Side-chain changes in an antibody Fv against a putative quinol monooxygenase

The starting design was an antibody Fv modelled against a putative quinol monooxygenase from Pseudomonadota, possibly a single domain of it. All structures and binding effects here were computed, not measured. Numbering runs sequentially along each chain.

Target: MKNFAVVATIKIELGDRAEYVSALQAHALRCSETEPGTLEFRILVPQDDPNTVMLYELYSSAEAFQAHLEGASIAQMRAETSRFKTNLSGIICEQAN

Starting design: VH: QVHLEESGGGLVKPGGSLRLSCVASGFTFSSYGMSWIRQAPGKGLEWLSYISRDGASISNADSMKGRFTISRDNARSSLYLQVHSLRVEDTAVYYCARMEFDHKKLTYYADHWGQGTLVTVSS VL: QSALTQPPSASGTPGQRVTISCSGSSSNNWNIYVHWYQQLPGTAPKLLIYSDNNRPSGVPDRFSGSRSGTSASLAISGLRSEDEADYYCAALDDFFFDVVFGTGTKVTVL

Structure prediction before any mutation:
């Protein structure tokens, strides 16, 4: 199966972003260390929109994505960020290169 | 043939606790995530909790408010729901369900359900 | 947690086509695929349609599903008395595991 990407947008309440990004950074590091099928996890902070975090995620397969969703790191991320009000949206993309 | 059988329901007073069980057979239990779903008398379906196949990832509905704890024992092909501080509004049939993943659409759905176990919370 | 909206009831005579709508908020745009469950009186729910339009083995082809944007539909063609049941749609909300069920539709065969 081909690699695929997830481009995600997280809407978050004003003032919460820095702490939320810190949790995302720890999550990304755990994924890089423990999830061989999570090839990239990039955290993007829009310069002119303080209520938004964007993610670029790259997976080797649907099975790799399922493993990420069911993994210990995302579970820890959910626990650490449960107090934040967020809205997640995203688009599944084929990797063209 | 996939089979799921819930047990552990019964009559309990408000503030009480119960441990619900679901025994699975006819499939490799450790290959599937599982959910608990309830239905109050005359009402619709309410998802409560999900646990991934190895137990590493758990998701809970806000309505549980930390009073319910999902767990699994893959060696015994069993799913559990520990329910605490029960209220009259927790009266419902509790179902366990096997959660299947659609690898093309990247979504989860309940492909097999048990027959349910009734919990009645009454003073 | 949000609910998906369904009409409370629908009815038809044997042989007719009945449709049931399921609508959600635009905040569910991450995973928009809709699943349908049938609950016959006094029984557990049973999977009827998954991922908008797929029938599992054993479900008659007179049951079909579709979705356009945030609005999904279950159609029952050739309505039979055994189709009298409650029907629930479902979708994932945030983080792929937060299941949201529809409010349910009672189908009556007249």
């Amino acid at each position: 199966m081909k690699n695929f990407a997830v481009v995600a947008t997280i809407k978050i309440e004003l003032g919460d972003r820095a702490e939320y990004v810190s949790a995302l950074q720890a999550h990304a590091l755990r994924c890089s260390e423990t999830e061989p099928g999570t090839l990239e996890f990039r955290i993007l902070v829009p310069q002119d929109d303080p209520n938004t975090v964007m993610l670029y995620e790259l997976y080797s397969s649907a099975e790799a994505f399922q493993a990420h969703l069911e993994g210990a790191s995302i579970a820890q991320m959910r626990a650490e960020t449960s107090r934040f009000k967020t809205n997640l949206s995203g688009i599944i993309c084929e990797q063209a290169n | 043939q996939v089979h799921l059988e819930e047990s552990g329901g019964g009559l309990v007073k408000p503030g009480g606790s119960l441990r619900l069980s679901c025994v699975a057979s006819g499939f490799t239990f450790s290959s599937y995530g599982m959910s608990w779903i309830r239905q109050a008398p005359g009402k619709g379906l309410e998802w409560l909790s999900y646990i991934s196949r190895d137990g590493a990832s758990i998701s809970n509905a806000d309505s549980m408010k930390g009073r319910f704890t999902i767990s699994r024992d893959n060696a015994r092909s069993s799913l559990y729901l520990q329910v605490h501080s029960l209220r009259v509004e927790d009266t419902a049939v509790y179902y366990c369900a096997r959660m299947e993943f659609d690898h093309k659409k990247l979504t989860y759905y309940a492909d097999h359900w048990g027959q349910g176990t009734l919990v009645t919370v009454s003073s | 947690q949000s609910a998906l909206t369904q009409p409370p009831s629908a009815s038809g005579t044997p042989g007719q086509r009945v449709t049931i709508s399921c609508s959600g908020s635009s905040s569910n745009n991450w995973n928009i695929y809709v699943h349908w469950y049938q609950q016959l009186p006094g029984t557990a729910p049973k999977l009827l349609i998954y991922s908008d339009n797929n029938r599992p083995s054993g479900v008659p082809d007179r049951f079909s599903g579709s979705r356009s944007g945030t609005s999904a539909s279950l159609a029952i063609s050739g309505l039979r008395s055994e189709d009298e049941a409650d029907y629930y749609c479902a979708a994932l909300d945030d983080f792929f595991f937060d299941v949201v069920f529809g409010t349910g539709t009672k189908v009556t065969v007249l």

The Fv sat across a helical stretch and neighboring strands. Target E70 formed a salt bridge with VH R53 and a hydrogen bond with VH Y108, with VH S52 and S57 alongside. VH L106 lay among target F4, A62, F65 and I92, while VL W30 covered target V6 and L88 to G90. Each mutant was compared with the best design so far, the incumbent.

VH L106->A + VL F96->W ranked worse. Alanine kept only target F65 from the leucine's hydrophobic patch, and the tryptophan held target L69 but lost F65. A new hydrogen bond from VL N29 to the target G90 backbone apparently could not make up for the thinner packing.

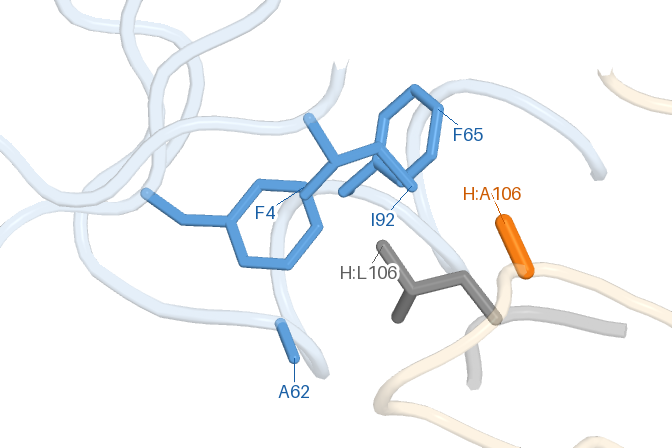
VH L106->A beside target F4, A62, F65 and I92, with the old side chain gray, the new one orange and target residues blue. The close-ups each come from a single predicted structure, whose polar contacts are dashed; the description keeps to bonds found in a majority of the models.

VH G55->S + VL N29->V was predicted to bind better and became the incumbent. The asparagine had only grazed target S89 and G90, whereas valine rested against target I91, a natural nonpolar partner. VH 55 made no lasting contact either way, so valine is the likelier contributor, though it was not tested alone.

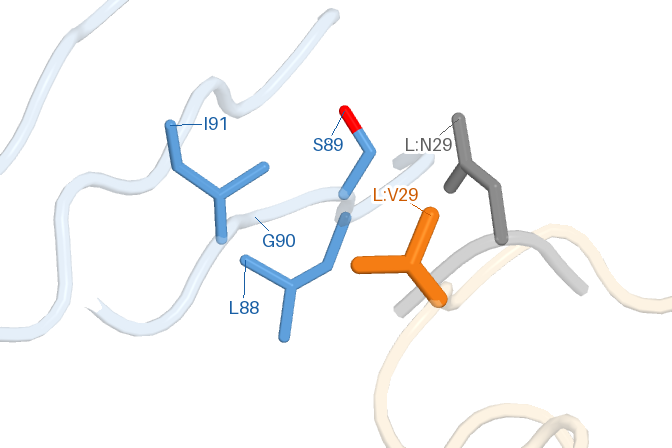
VL N29->V near target L88, S89, G90 and I91.

VH L106->P + VL F96->W was computed to be unfavorable. Proline reached target F65 and I92 but not F4 or A62, and the tryptophan traded target F65 for I74 and R78 while keeping L69. Like alanine, proline probably left the patch underfilled.

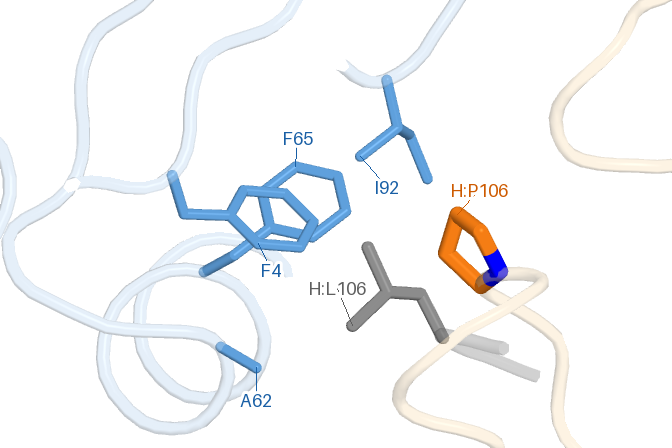
VH L106->P with target F4, A62, F65 and I92.

VH S52->Y + VH Y108->H ranked far worse. Both original residues had touched target E70, the tyrosine also hydrogen bonding to it. The mutant could not be placed reliably, so crowding at 52 and shorter reach at 108 are only guesses.

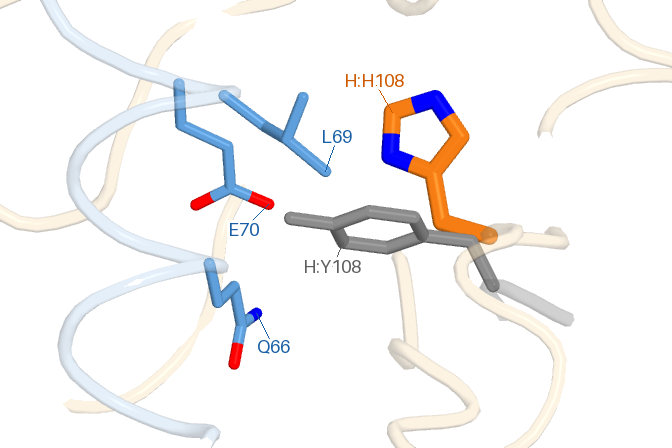
VH Y108->H near target Q66, L69 and E70.

VH A56->M + VH Y108->H was expected to be a much weaker binder. The alanine had rested on target A72, but the new complex was too uncertain to read. Sharing a change with the previous mutant cast suspicion on the loss of the tyrosine.

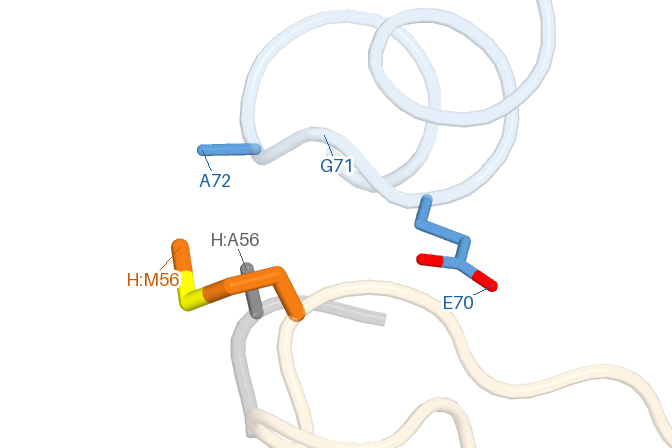
VH A56->M by target E70, G71 and A72.

VH L106->A + VL F95->I was predicted to bind far worse. Alanine again retained only target F65. VL 95 switched from target R78 to L88, and neighboring VL F96 left target F65 and L69 for R78. Both chains thus loosened their hold around F65, a plausible reason for the drop.

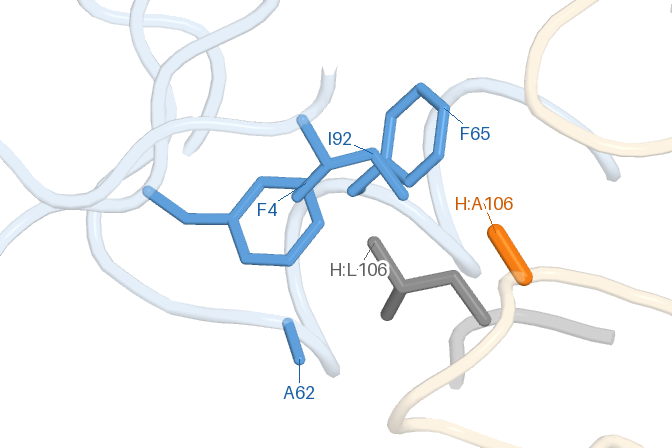
VH L106->A against target F4, A62, F65 and I92.

VH H103->L + VL D94->L + VL F96->W ranked better, and all three changes were carried forward. VH L103 kept the histidine's contacts with target A62 and E63. VL 94, previously without a stable partner, now brushed target F65, L69 and R78, while VL W96 moved off F65 and L69 onto R78 and S82. Target R78 gained hydrogen bonds to VH S57 and the VL F95 backbone, although VL F97 let go of target L69 and E70. Better engagement of the arginine may explain the gain. The tryptophan had also appeared in two losing mutants, both lacking VH L106, so its own effect remained unclear.

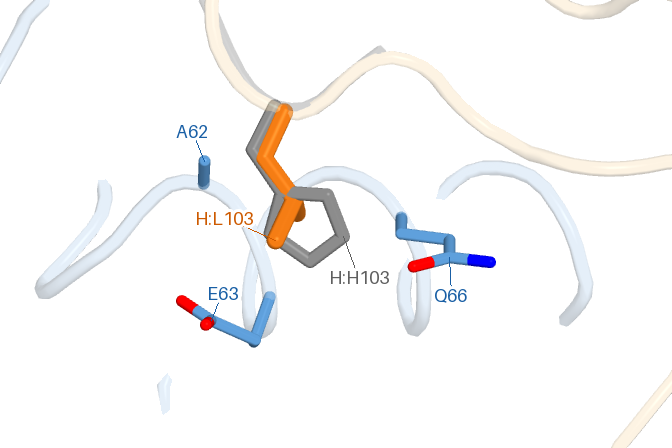
VH H103->L beside target A62, E63 and Q66.

VH S52->A + VH L106->M + VH Y108->E was computed to be strongly unfavorable. Methionine kept the leucine's partners and added target Q66, but alanine hardly reached target E70, and glutamate replaced a hydrogen bond to E70 with a nearby like charge. The VH R53 salt bridge and the VH S57 bond to target R78 also went. Charge repulsion is the most obvious suspect.

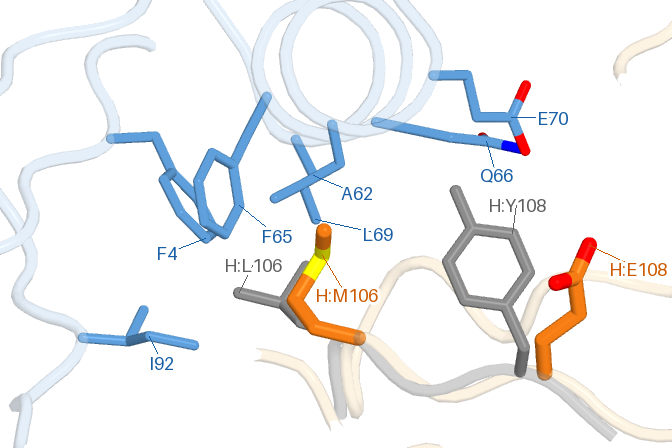
VH L106->M and VH Y108->E among target F4, A62, F65, Q66, L69, E70 and I92.

With VH S57->D + VH L106->F, the design ranked far worse. The serine had touched target E70 and hydrogen bonded to R78. No trustworthy binding mode emerged, leaving open whether aspartate repelled E70 or phenylalanine fitted the leucine's patch poorly.

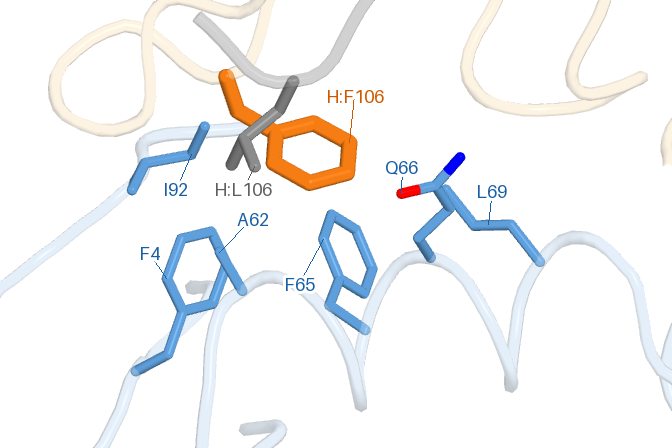
VH L106->F with target F4, A62, F65, Q66, L69 and I92.

VH F101->W + VH Y108->S was predicted to bind much worse. Tryptophan extended the phenylalanine's contact with target Q66 to L69 and E70, and both it and VH Y50 hydrogen bonded to E70. The serine, however, lost touch with the target, and contacts of VH A56 with target A72, VH S57 with R78 and VL F95 with I74 disappeared. Substitute bonds to E70 seemingly did not replace the original arrangement.

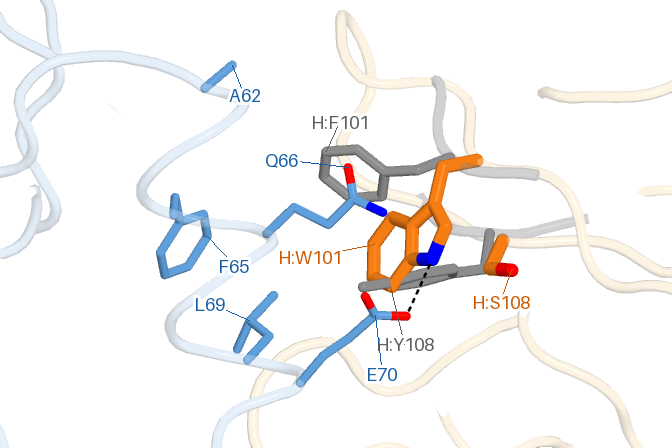
VH F101->W and VH Y108->S near target A62, F65, Q66, L69 and E70.

VH S52->V + VH Y108->L was expected to be a far weaker binder. There was no dependable complex to inspect, but both changes removed hydroxyls from residues touching target E70, presumably leaving its charge in greasier surroundings.

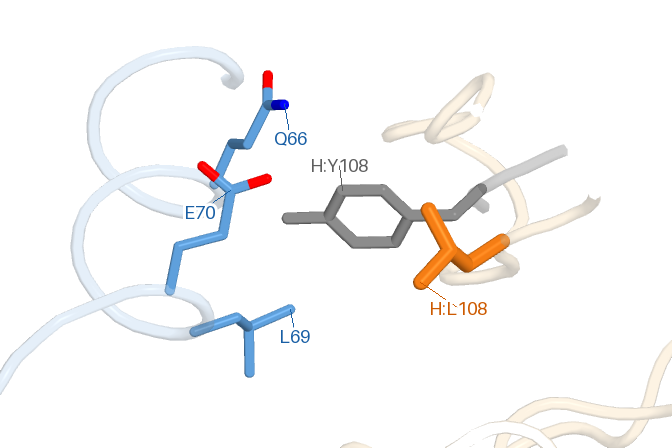
VH Y108->L by target Q66, L69 and E70.

VH A56->I + VL F97->L was computed to be favorable and took over as the incumbent. Isoleucine covered target G71 as well as A72, and leucine lay against target R78, where the phenylalanine had no longer been making consistent contact. VH S57 gained a hydrogen bond to the target E70 backbone, and VL V29 added a backbone-to-backbone bond with target G90 and contact with I92. These gains suggest that the whole Fv seated more snugly.

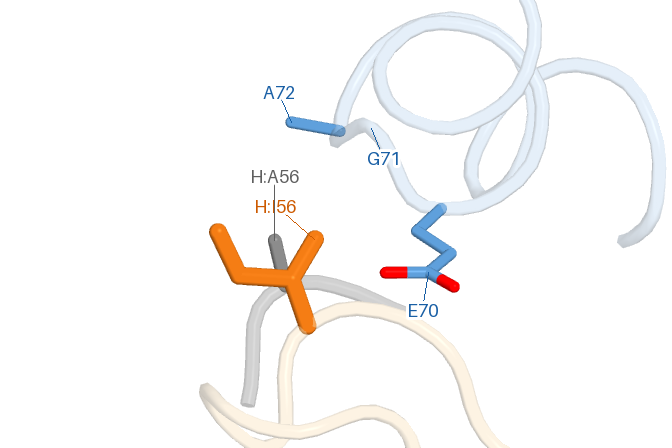
VH A56->I beside target E70, G71 and A72.

VH S52->T + VH F101->H + VH L103->D ranked much worse. The originals had contacted target E70, Q66, and A62 and E63, respectively. Aspartate near E63 could be repulsive, but the mutant's placement was too doubtful to show a cause.

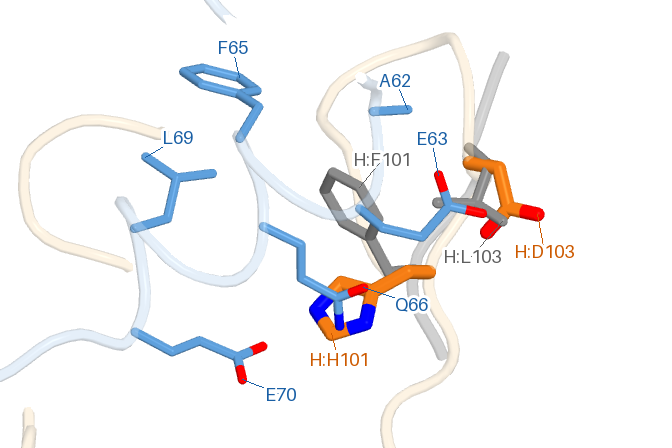
VH L103->D and VH F101->H laid onto the earlier design's pose, with target A62, E63, F65, Q66, L69 and E70.

VH S52->R + VH I56->V + VL F95->L was predicted to bind far worse. Arginine touched target E70 without forming a salt bridge, and valine lost target G71 and A72. The phenylalanine had spanned target I74, M77, R78 and L88, with a backbone bond to R78, whereas leucine kept only L88. The Fv shifted, and VL V29 lost its bond to target G90. New polar contacts, including a salt bridge from VL D98 to target R78, apparently did not repay those losses.

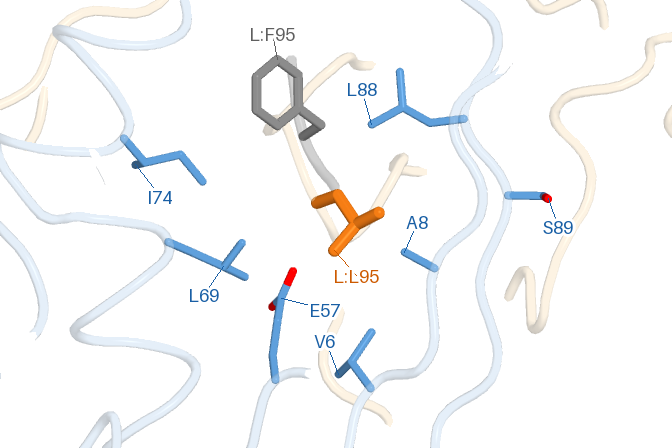
VL F95->L among target V6, A8, E57, L69, I74, L88 and S89.

VL V29->N + VL L94->D, restoring two starting residues, was computed to be highly unfavorable. Asparagine stayed near target I91 and I92 but exchanged the G90 backbone bond for one to the I92 backbone. Aspartate left target F65 for L88, an unpromising neighbor for a charge. VH Y108 also lost its packing against target E70, and VL F95 its contact with I74. The result supported the nonpolar pair without separating its members.

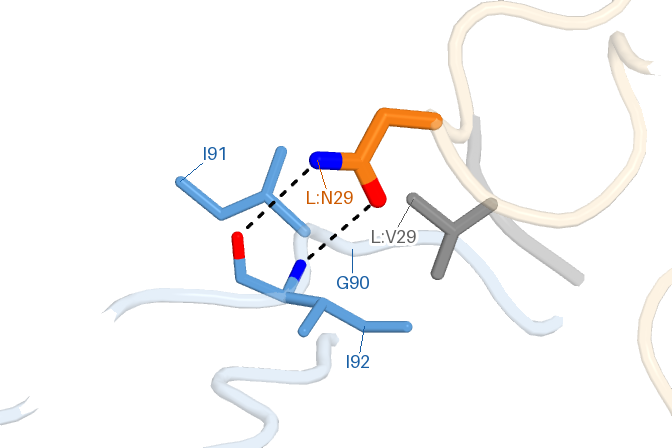
VL V29->N next to target G90, I91 and I92.

The best design overall carried VH G55->S + A56->I + H103->L and VL N29->V + D94->L + F96->W + F97->L. It ranked far better than the start, with a confidently modelled interface.

Final design: VH: QVHLEESGGGLVKPGGSLRLSCVASGFTFSSYGMSWIRQAPGKGLEWLSYISRDSISISNADSMKGRFTISRDNARSSLYLQVHSLRVEDTAVYYCARMEFDLKKLTYYADHWGQGTLVTVSS VL: QSALTQPPSASGTPGQRVTISCSGSSSNVWNIYVHWYQQLPGTAPKLLIYSDNNRPSGVPDRFSGSRSGTSASLAISGLRSEDEADYYCAALDLFWLDVVFGTGTKVTVL

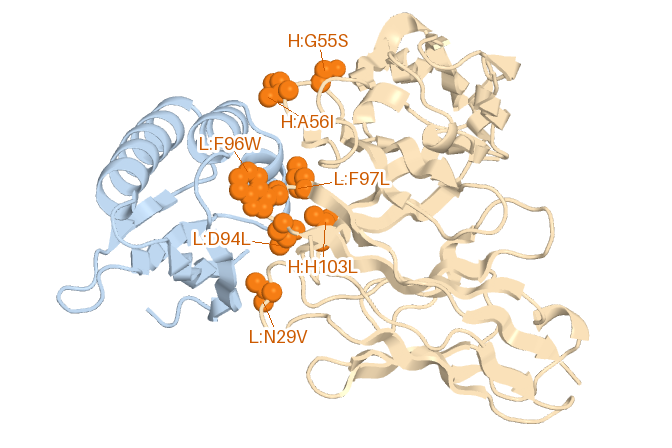
The final complex, with the target pale blue, the binder pale orange and side chains differing from the start as orange spheres.

For this target, the predictions favor a polar setting for E70: VH R53 for the salt bridge, VH Y108 for a hydrogen bond and ring contact, and small serines at VH 52 and 57. They favor leucine at VH 106 for the target's F4, A62, F65 and I92 patch, and phenylalanine at VL 95 across target I74, M77, R78 and L88. Around these, the preferred design used VH I56 over target G71 and A72, VH F101 and L103 along the helix, VL V29 and W30 on the strands, VL L94 by target F65, and VL W96 and L97 against target R78.

The predictions argue against acidic side chains near target E63 and E70, and against replacing VH S52, L106 or Y108 or VL F95. Every mutant that altered one of those four ranked worse, though always with other changes present, so the advice rests on recurring patterns rather than isolated tests.